Designing a minibinder against a DNA polymerase beta-like domain

The target was the DNA polymerase beta-like N-terminal domain-containing protein from an Acidobacteriota bacterium.

Target sequence: MDNQSLARVLQDIADVLEIKGESFFRIRSYRLSAESVGSHGEDVAEMIRRGDDLGSITGVGGGIAAKLRELVETGRCEYHEELLSEIPRSLLDLLQLPGLGPKGVSLVFRKLGVRSAEDLEAAIADGRFRTLPGMKEKKEARIRQGLEARRAASKRSATS

Starting binder: MKKRHLSKSELARLARELIRAEKRQKRIENGEFSPEAIAADYQIDEEEFVGAYWFVYELYVGQ

The two are predicted to dock like this:
Amino acid sequence: MDNQSLARVLQDIADVLEIKGESFFRIRSYRLSAESVGSHGEDVAEMIRRGDDLGSITGVGGGIAAKLRELVETGRCEYHEELLSEIPRSLLDLLQLPGLGPKGVSLVFRKLGVRSAEDLEAAIADGRFRTLPGMKEKKEARIRQGLEARRAASKRSATS
Amino acid sequence: MKKRHLSKSELARLARELIRAEKRQKRIENGEFSPEAIAADYQIDEEEFVGAYWFVYELYVGQ
């Protein structure tokens, strides 16, 4: 696994923890570690195979180091898989929408059962989205525009 | 072994005090500081404390 692939797994974990409302500092551990691993000048997988100490990588403590070693040795991280079984990747993608941060994504998931952009579009169309606290007409319109822009971008990627 | 629960502000305060102590002894500059060992000594969640440590570190030592 290259450094970007390792960093992607750490970012997924941070995203799910943020949607779940976990500790600010715990989320920060994963985000900082992901950035550090992704930009590290040496191949982190090779460091692991040599038995190098990963503590020199900013943000990487014992718990995250153990997850990185699991990834390199097995190709999988059990903690990552457990989190994605609860919070699917299609829900994580909503974090990219303007006006809908992790608290908003958590709210539509918990209250409306939204798990994807399609679910969110349906909740907007049938009026359920506006029943949520802080989800007024102006915010709804901004999110709808973001969903339209996302759909247009997805069609271009699919035809390339 | 049960971990102590510390609030966000308590964790930040602990990290600040430890960084100041380590900086006075130049251990941070020498790369000898171990947030993992400190979390174990104080019986707090390691991943949470590492996050608090680096957040405070950016405020006091550099970015």

Every structure and every verdict on binding here came from computation, not measurement.

Variant 1. Changing the binder's lysine 8 to phenylalanine and glutamate 48 to phenylalanine left it behind the starting design in the prediction. Charged side chains in the first and third helices became aromatic rings. Neither design could be placed reliably on the target, so contacts offered no explanation, and the start remained the running best.

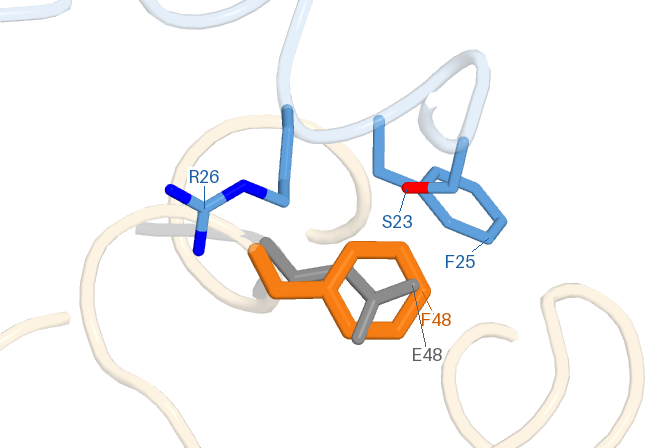
Glutamate 48 to phenylalanine, with the old side chain in gray, the new one in orange, and target Ser23, Phe25 and Arg26 in blue. The close-ups each come from a single predicted structure, whose polar contacts are dashed; some don't hold up in repeat predictions, and the text doesn't count them.

Variant 2. With glutamate 48 to lysine alone, the binder was predicted to bind more weakly. This reversed a charge in the third helix. The pose stayed uncertain, so a preference for the acid could be suspected but not tied to a partner.

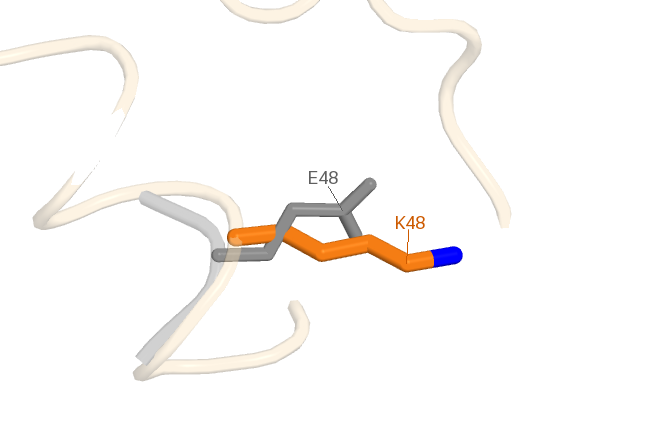
Glutamate 48 to lysine, with the old binder laid onto the new pose and no target residue close enough to draw.

Variant 3. One position earlier, glutamate 47 to tryptophan came out behind in the prediction. A flexible acid gave way to a bulky ring system, but without a dependable pose, lost charge and added bulk could not be told apart.

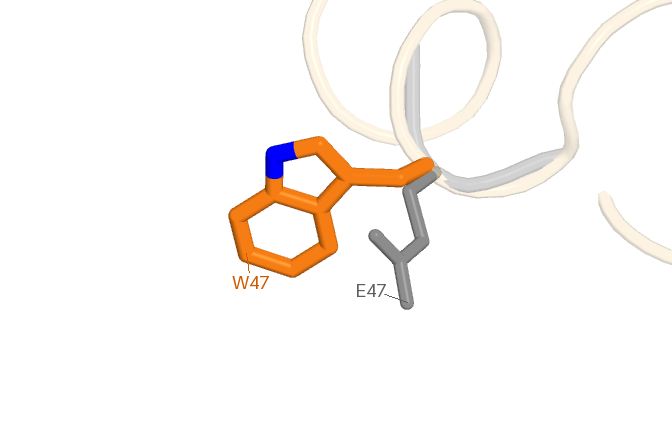
Glutamate 47 to tryptophan, with the old binder overlaid on the new pose and no target residue within drawing range.

Variant 4. Tryptophan 54 to asparagine, together with phenylalanine 55 to tyrosine, weakened predicted binding. Both replacements made an aromatic stretch of the third helix more polar. Losing nonpolar surface may have mattered, though the docking was unresolved and the two effects were mixed.

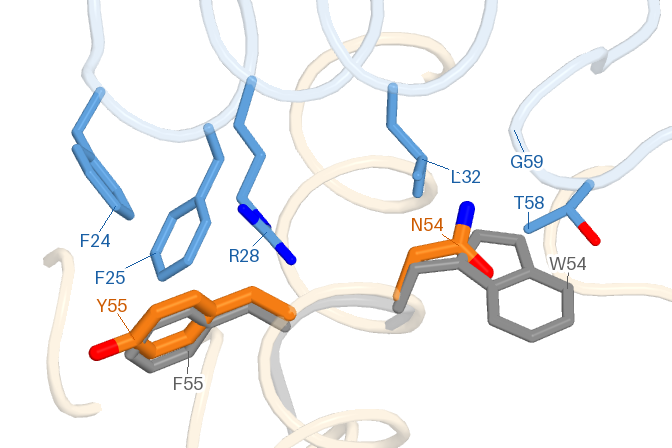
Tryptophan 54 to asparagine and phenylalanine 55 to tyrosine, with target Phe24, Phe25, Arg28, Leu32, Thr58 and Gly59.

Variant 5. The prediction put glutamate 47 to asparagine behind the running best, again with no trustworthy pose. A small polar residue and a large aromatic one had now both lost here, suggesting that glutamate's charge or reach was useful.

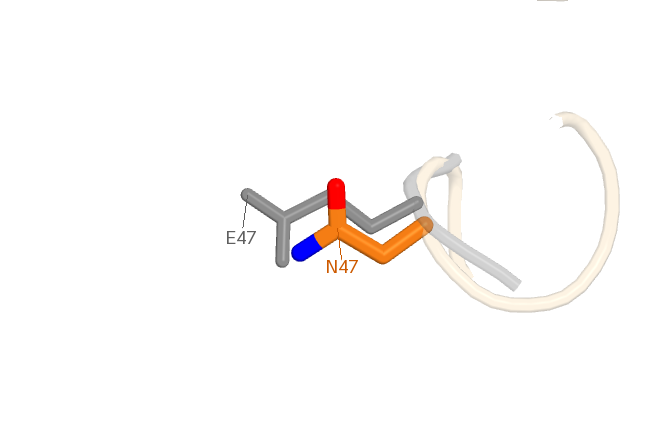
Glutamate 47 to asparagine, with the old binder superposed on the new pose and no target residue near enough to show.

Variant 6. Alanine 52 to glutamate gave a binder predicted to bind more weakly. A methyl group in the third helix became a longer, charged side chain. No contacts could be assigned, but extra negative charge was evidently not helpful everywhere on this helix.

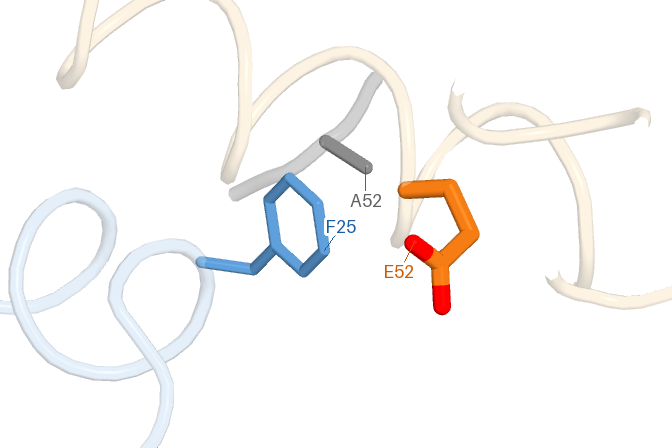
Alanine 52 to glutamate, beside target Phe25.

Variant 7. Alanine 52 to tryptophan also fell behind in the prediction. The binder's placement remained unclear. Since an acid and an aromatic had both lost to alanine, limited room at this position was a reasonable inference.

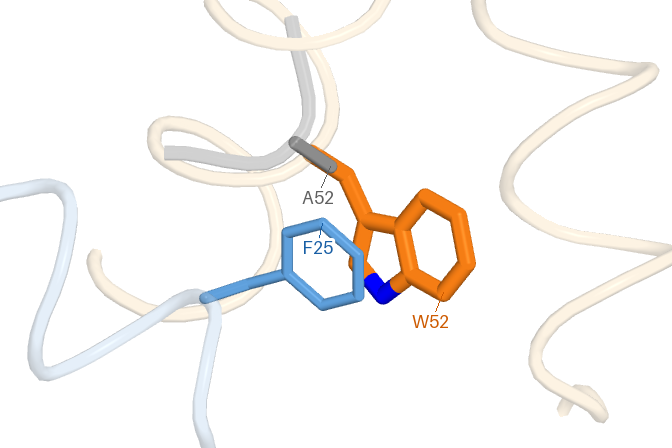
Alanine 52 to tryptophan, beside target Phe25.

Variant 8. Pairing lysine 8 to methionine with glutamate 48 to proline led to weaker predicted binding. Two charges disappeared, and proline constrained the backbone near the start of the third helix. There was no reliable pose to show which mattered.

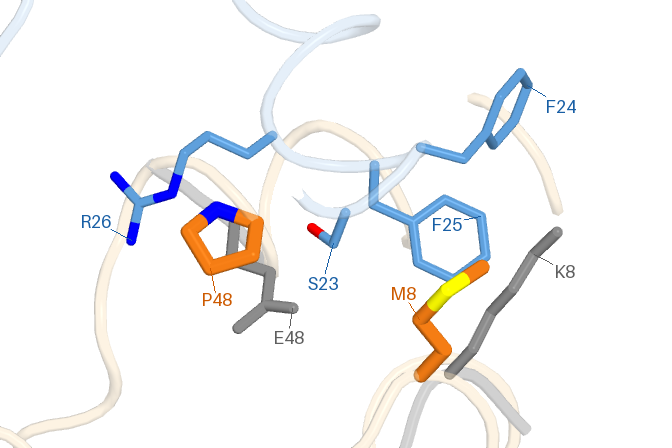
Lysine 8 to methionine and glutamate 48 to proline, with target Ser23, Phe24, Phe25 and Arg26.

Variant 9. Leucine 11 to valine and glutamate 47 to proline together trailed the start in the prediction. One shortened a nonpolar side chain in the first helix, and the other again removed the acid at 47. That fitted variants 3 and 5, although the pose was uncertain and either replacement could have contributed.

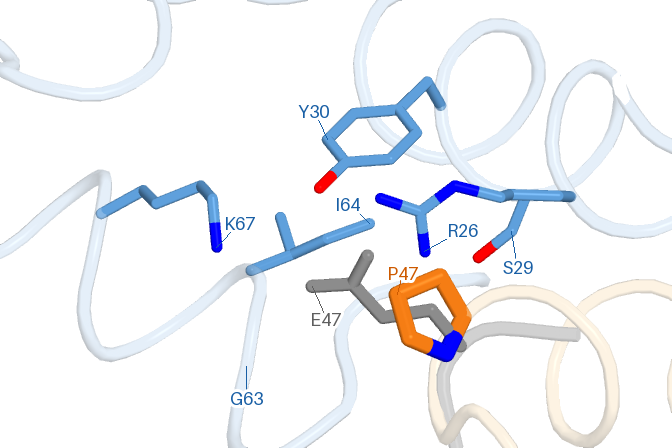
Glutamate 47 to proline, with target Arg26, Ser29, Tyr30, Gly63, Ile64 and Lys67.

Variant 10. A binder carrying glutamate 36 to aspartate, in the second helix, and glutamate 48 to histidine was predicted to bind more weakly. Its contacts could not be established. Every variant replacing binder Glu48 had lost, but only the lysine had been tested alone.

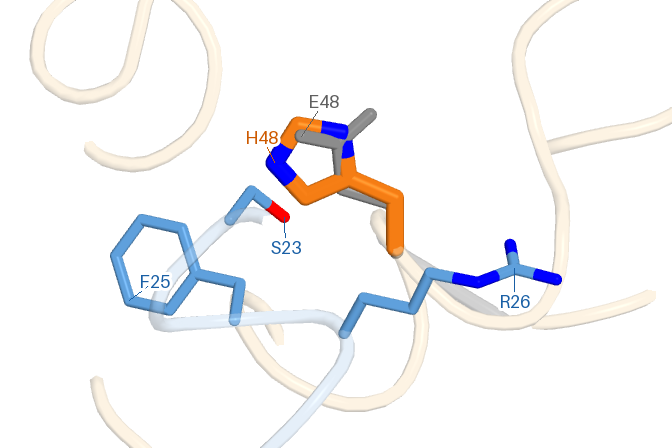
Glutamate 48 to histidine, with target Ser23, Phe25 and Arg26.

Variant 11. Leucine 18 to alanine with glutamate 46 to aspartate came out ahead in the prediction, and both were carried forward in a new running best. The binder now had a well-defined pose. Its Asp46, at the start of the third helix, lay against target Gly62 and hydrogen-bonded to the backbone of Gly62 and Gly63. Glycines at the beginning of a helix leave backbone NH groups accessible, which can suit a short carboxylate. Binder Ala18, in the first helix, made no lasting contact, but removing leucine's bulk might also have helped, so neither replacement could take sole credit.

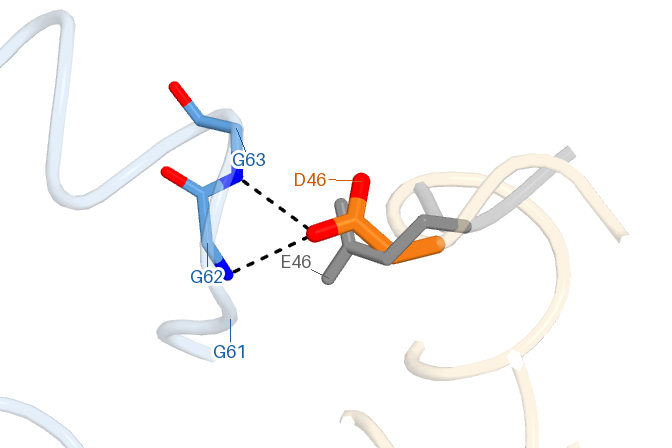
Glutamate 46 to aspartate, with target Gly61, Gly62 and Gly63.

Variant 12. With proline 35 to glutamate, the binder was predicted to bind far more tightly and became the running best. Neither residue at this second-helix position held a contact with the target, yet the first helix engaged differently. Binder Lys8 left target Phe24 and Phe25, and binder Leu11 also left Phe25. Instead, binder Ala18 and Ile19 settled against that ring, while binder Glu22 gained a hydrogen bond to target Ser23. The effect appeared indirect: releasing proline's backbone constraint may have let the helices arrange themselves more favorably.

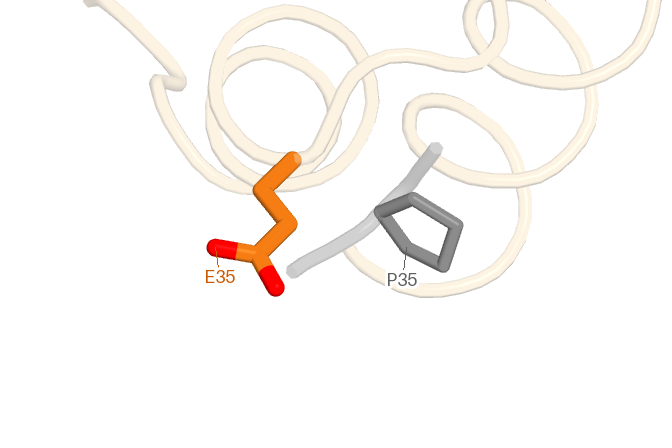
Proline 35 to glutamate, with the old binder laid onto the new pose and no target residue close enough to draw.

Variant 13. Glutamate 47 to proline plus glutamate 58 to leucine fell far behind in the prediction. In the running best, binder Glu47 formed salt bridges with target Arg26 and Lys67, hydrogen-bonded to Tyr30 and, through its own backbone, to Ser29, and rested against Tyr30, Gly63 and Ile64. Farther along the third helix, binder Glu58 paired with target Arg28. The variant could no longer be docked with confidence. Removing two acids from a positively charged surface was a likely cause, though their shares could not be separated.

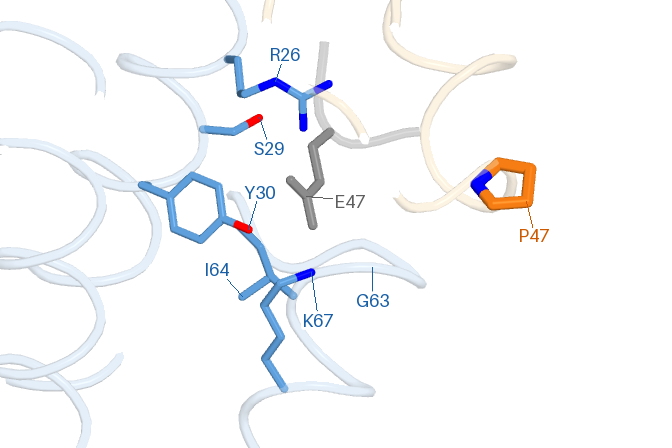
Glutamate 47 to proline, with the variant laid onto the earlier pose beside target Arg26, Ser29, Tyr30, Gly63, Ile64 and Lys67.

Variant 14. Shortening glutamate 22 to aspartate made predicted binding far weaker. From the first helix, Glu22 had touched target Ser23 and Phe25 and hydrogen-bonded to Ser23 and the backbone of Phe24. Asp22 kept none of this. Binder Ala18 and Ile19 came off target Phe25, and binder Lys26 lost its hydrogen bond to the backbone of target Gly21. Binder Lys8 and Leu11 returned to Phe25, and binder Glu36 met target Gly61. As the charge was unchanged, glutamate's extra reach probably helped hold the first helix in position.

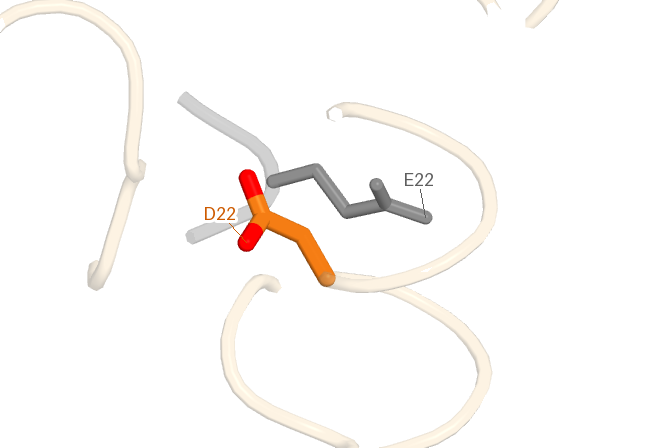
Glutamate 22 to aspartate, with the old binder overlaid on the new pose and no target residue within drawing range.

Variant 15. The prediction placed alanine 18 to phenylalanine, combined with valine 50 to asparagine, far behind the running best. Binder Ala18 had leaned on target Phe25, whereas Phe18 found no stable partner. In the third helix, Val50 had rested on target Gly59, while Asn50 hydrogen-bonded to that residue's backbone and to target Ser29. Binder Glu48 also gained a hydrogen bond to target Ser23. The new bonds did not rescue the design, perhaps because the ring fitted poorly or because burying an amide costs it interactions with water.

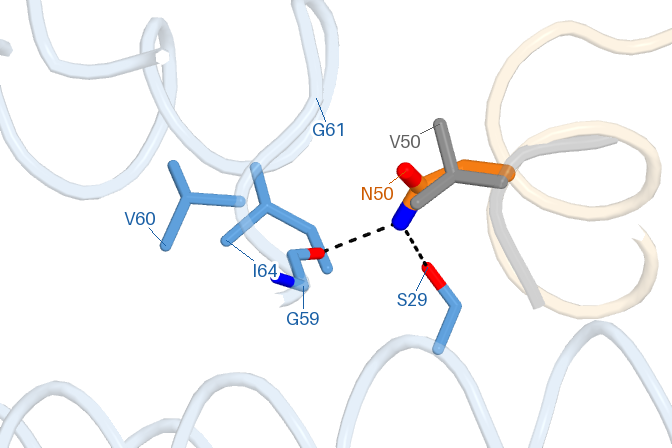
Valine 50 to asparagine, with target Ser29, Gly59, Val60, Gly61 and Ile64.

Variant 16. After glycine 51 to histidine and alanine 52 to isoleucine, the binder was predicted to bind much more weakly. The backbone of its Gly51 had hydrogen-bonded to target Ser29, and its Ala52 had sat against target Phe25. With larger residues, no dependable pose remained. Crowding where the third helix approached the target closely would explain this, and would agree with variants 6 and 7, although position 51 was never tested alone.

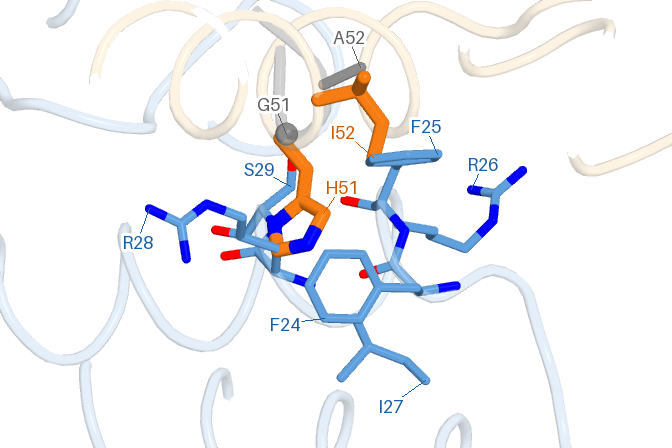
Glycine 51 to histidine and alanine 52 to isoleucine, with the variant laid onto the earlier pose beside target Phe24 through Ser29.

Variant 17. Phenylalanine 55 to tyrosine came out about level in the prediction and was not kept. Either ring lay against target Phe24, Phe25 and Arg28, so the added hydroxyl seemed tolerated without adding anything. This pointed toward the loss of binder Trp54 as the trouble in variant 4, though that variant had a different background.

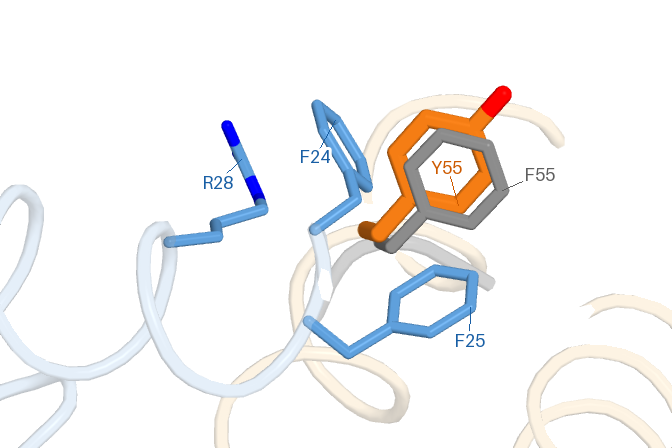
Phenylalanine 55 to tyrosine, with target Phe24, Phe25 and Arg28.

Variant 18. Alanine 18 to proline and valine 50 to glutamine together left the binder far behind in the prediction. The old residues had touched target Phe25 and Gly59, respectively, and the variant's placement was too uncertain to assign new contacts. Proline may have distorted the first helix, and glutamine again put a polar group in valine's place. As in variant 15, the two positions changed together, so either could have been responsible.

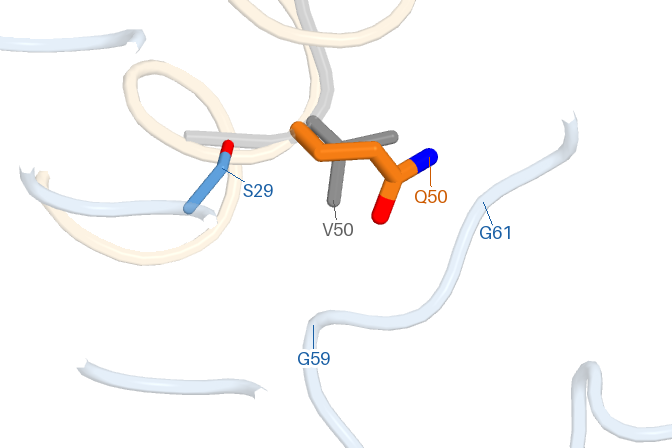
Valine 50 to glutamine, with target Ser29, Gly59 and Gly61.

Variant 19. Leucine 11 to valine with phenylalanine 55 to tyrosine left predicted binding essentially unchanged, and the running best stood. Binder position 11 had no persistent target contact with either side chain, while Tyr55 preserved the contacts with target Phe24, Phe25 and Arg28. Taken with variant 17, this suggested that the valine made little difference.

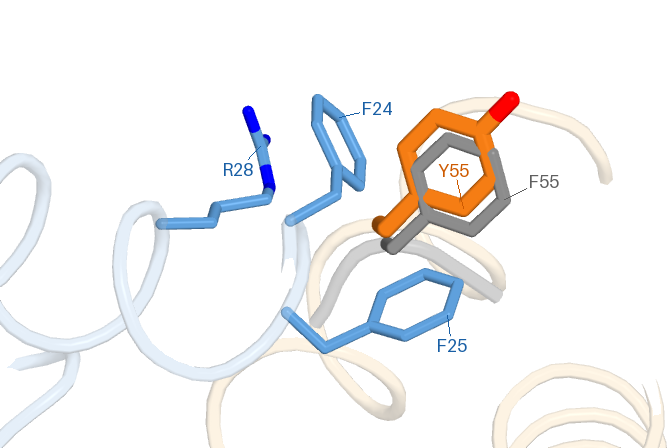
Phenylalanine 55 to tyrosine, shown beside target Phe24, Phe25 and Arg28.

The best design overall was variant 12, predicted to bind far more tightly than the start and with a confidently modelled interface. It carried leucine 18 to alanine, proline 35 to glutamate and glutamate 46 to aspartate.

Final binder: MKKRHLSKSELARLAREAIRAEKRQKRIENGEFSEEAIAADYQIDDEEFVGAYWFVYELYVGQ

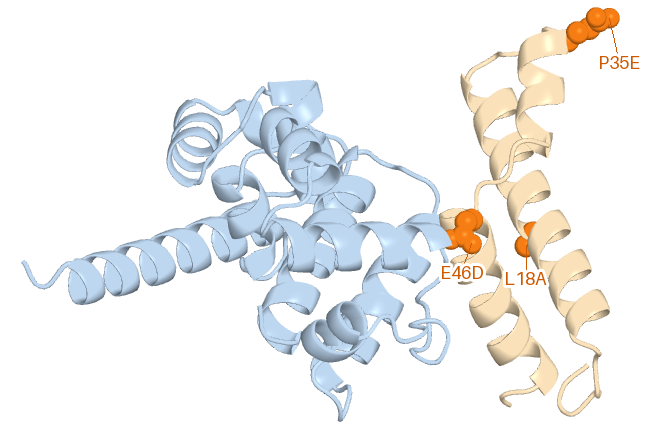
The whole final complex, with the target in pale blue, the binder in pale orange and the side chains that differ from the start as orange spheres.

Against this target, the predictions favored well-placed acids in and just before the binder's third helix. Binder Glu47 bridged target Arg26 and Lys67, binder Asp45 also paired with Arg26, and binder Glu48 rested against it. Binder Glu58 met target Arg28, while the short Asp46 engaged the backbone of target Gly62 and Gly63.

Between these acids, the favored pattern was small residues at binder positions 51 and 52, flanked by nonpolar ones. Binder Val50 lay on target Gly59, and binder Trp54 on target Leu32 and Thr58. At binder position 55, phenylalanine and tyrosine served about equally.

On the first helix, the predictions favored binder Ala18 and Ile19 against target Phe25, a full-length glutamate at 22 reaching target Ser23 and Phe24, and binder Lys26 bonding to the backbone of target Gly21 and Glu22. This arrangement appeared when glutamate replaced proline at binder position 35, outside the contact surface.

The predictions argued against giving up the binder's acids at 47 and 48, shortening its Glu22 or enlarging its Ala52. On the less certain evidence of paired replacements, they also discouraged bulk or proline at 18, bulk at 51, polar amides at 50 or 54, and loss of the acid at 58.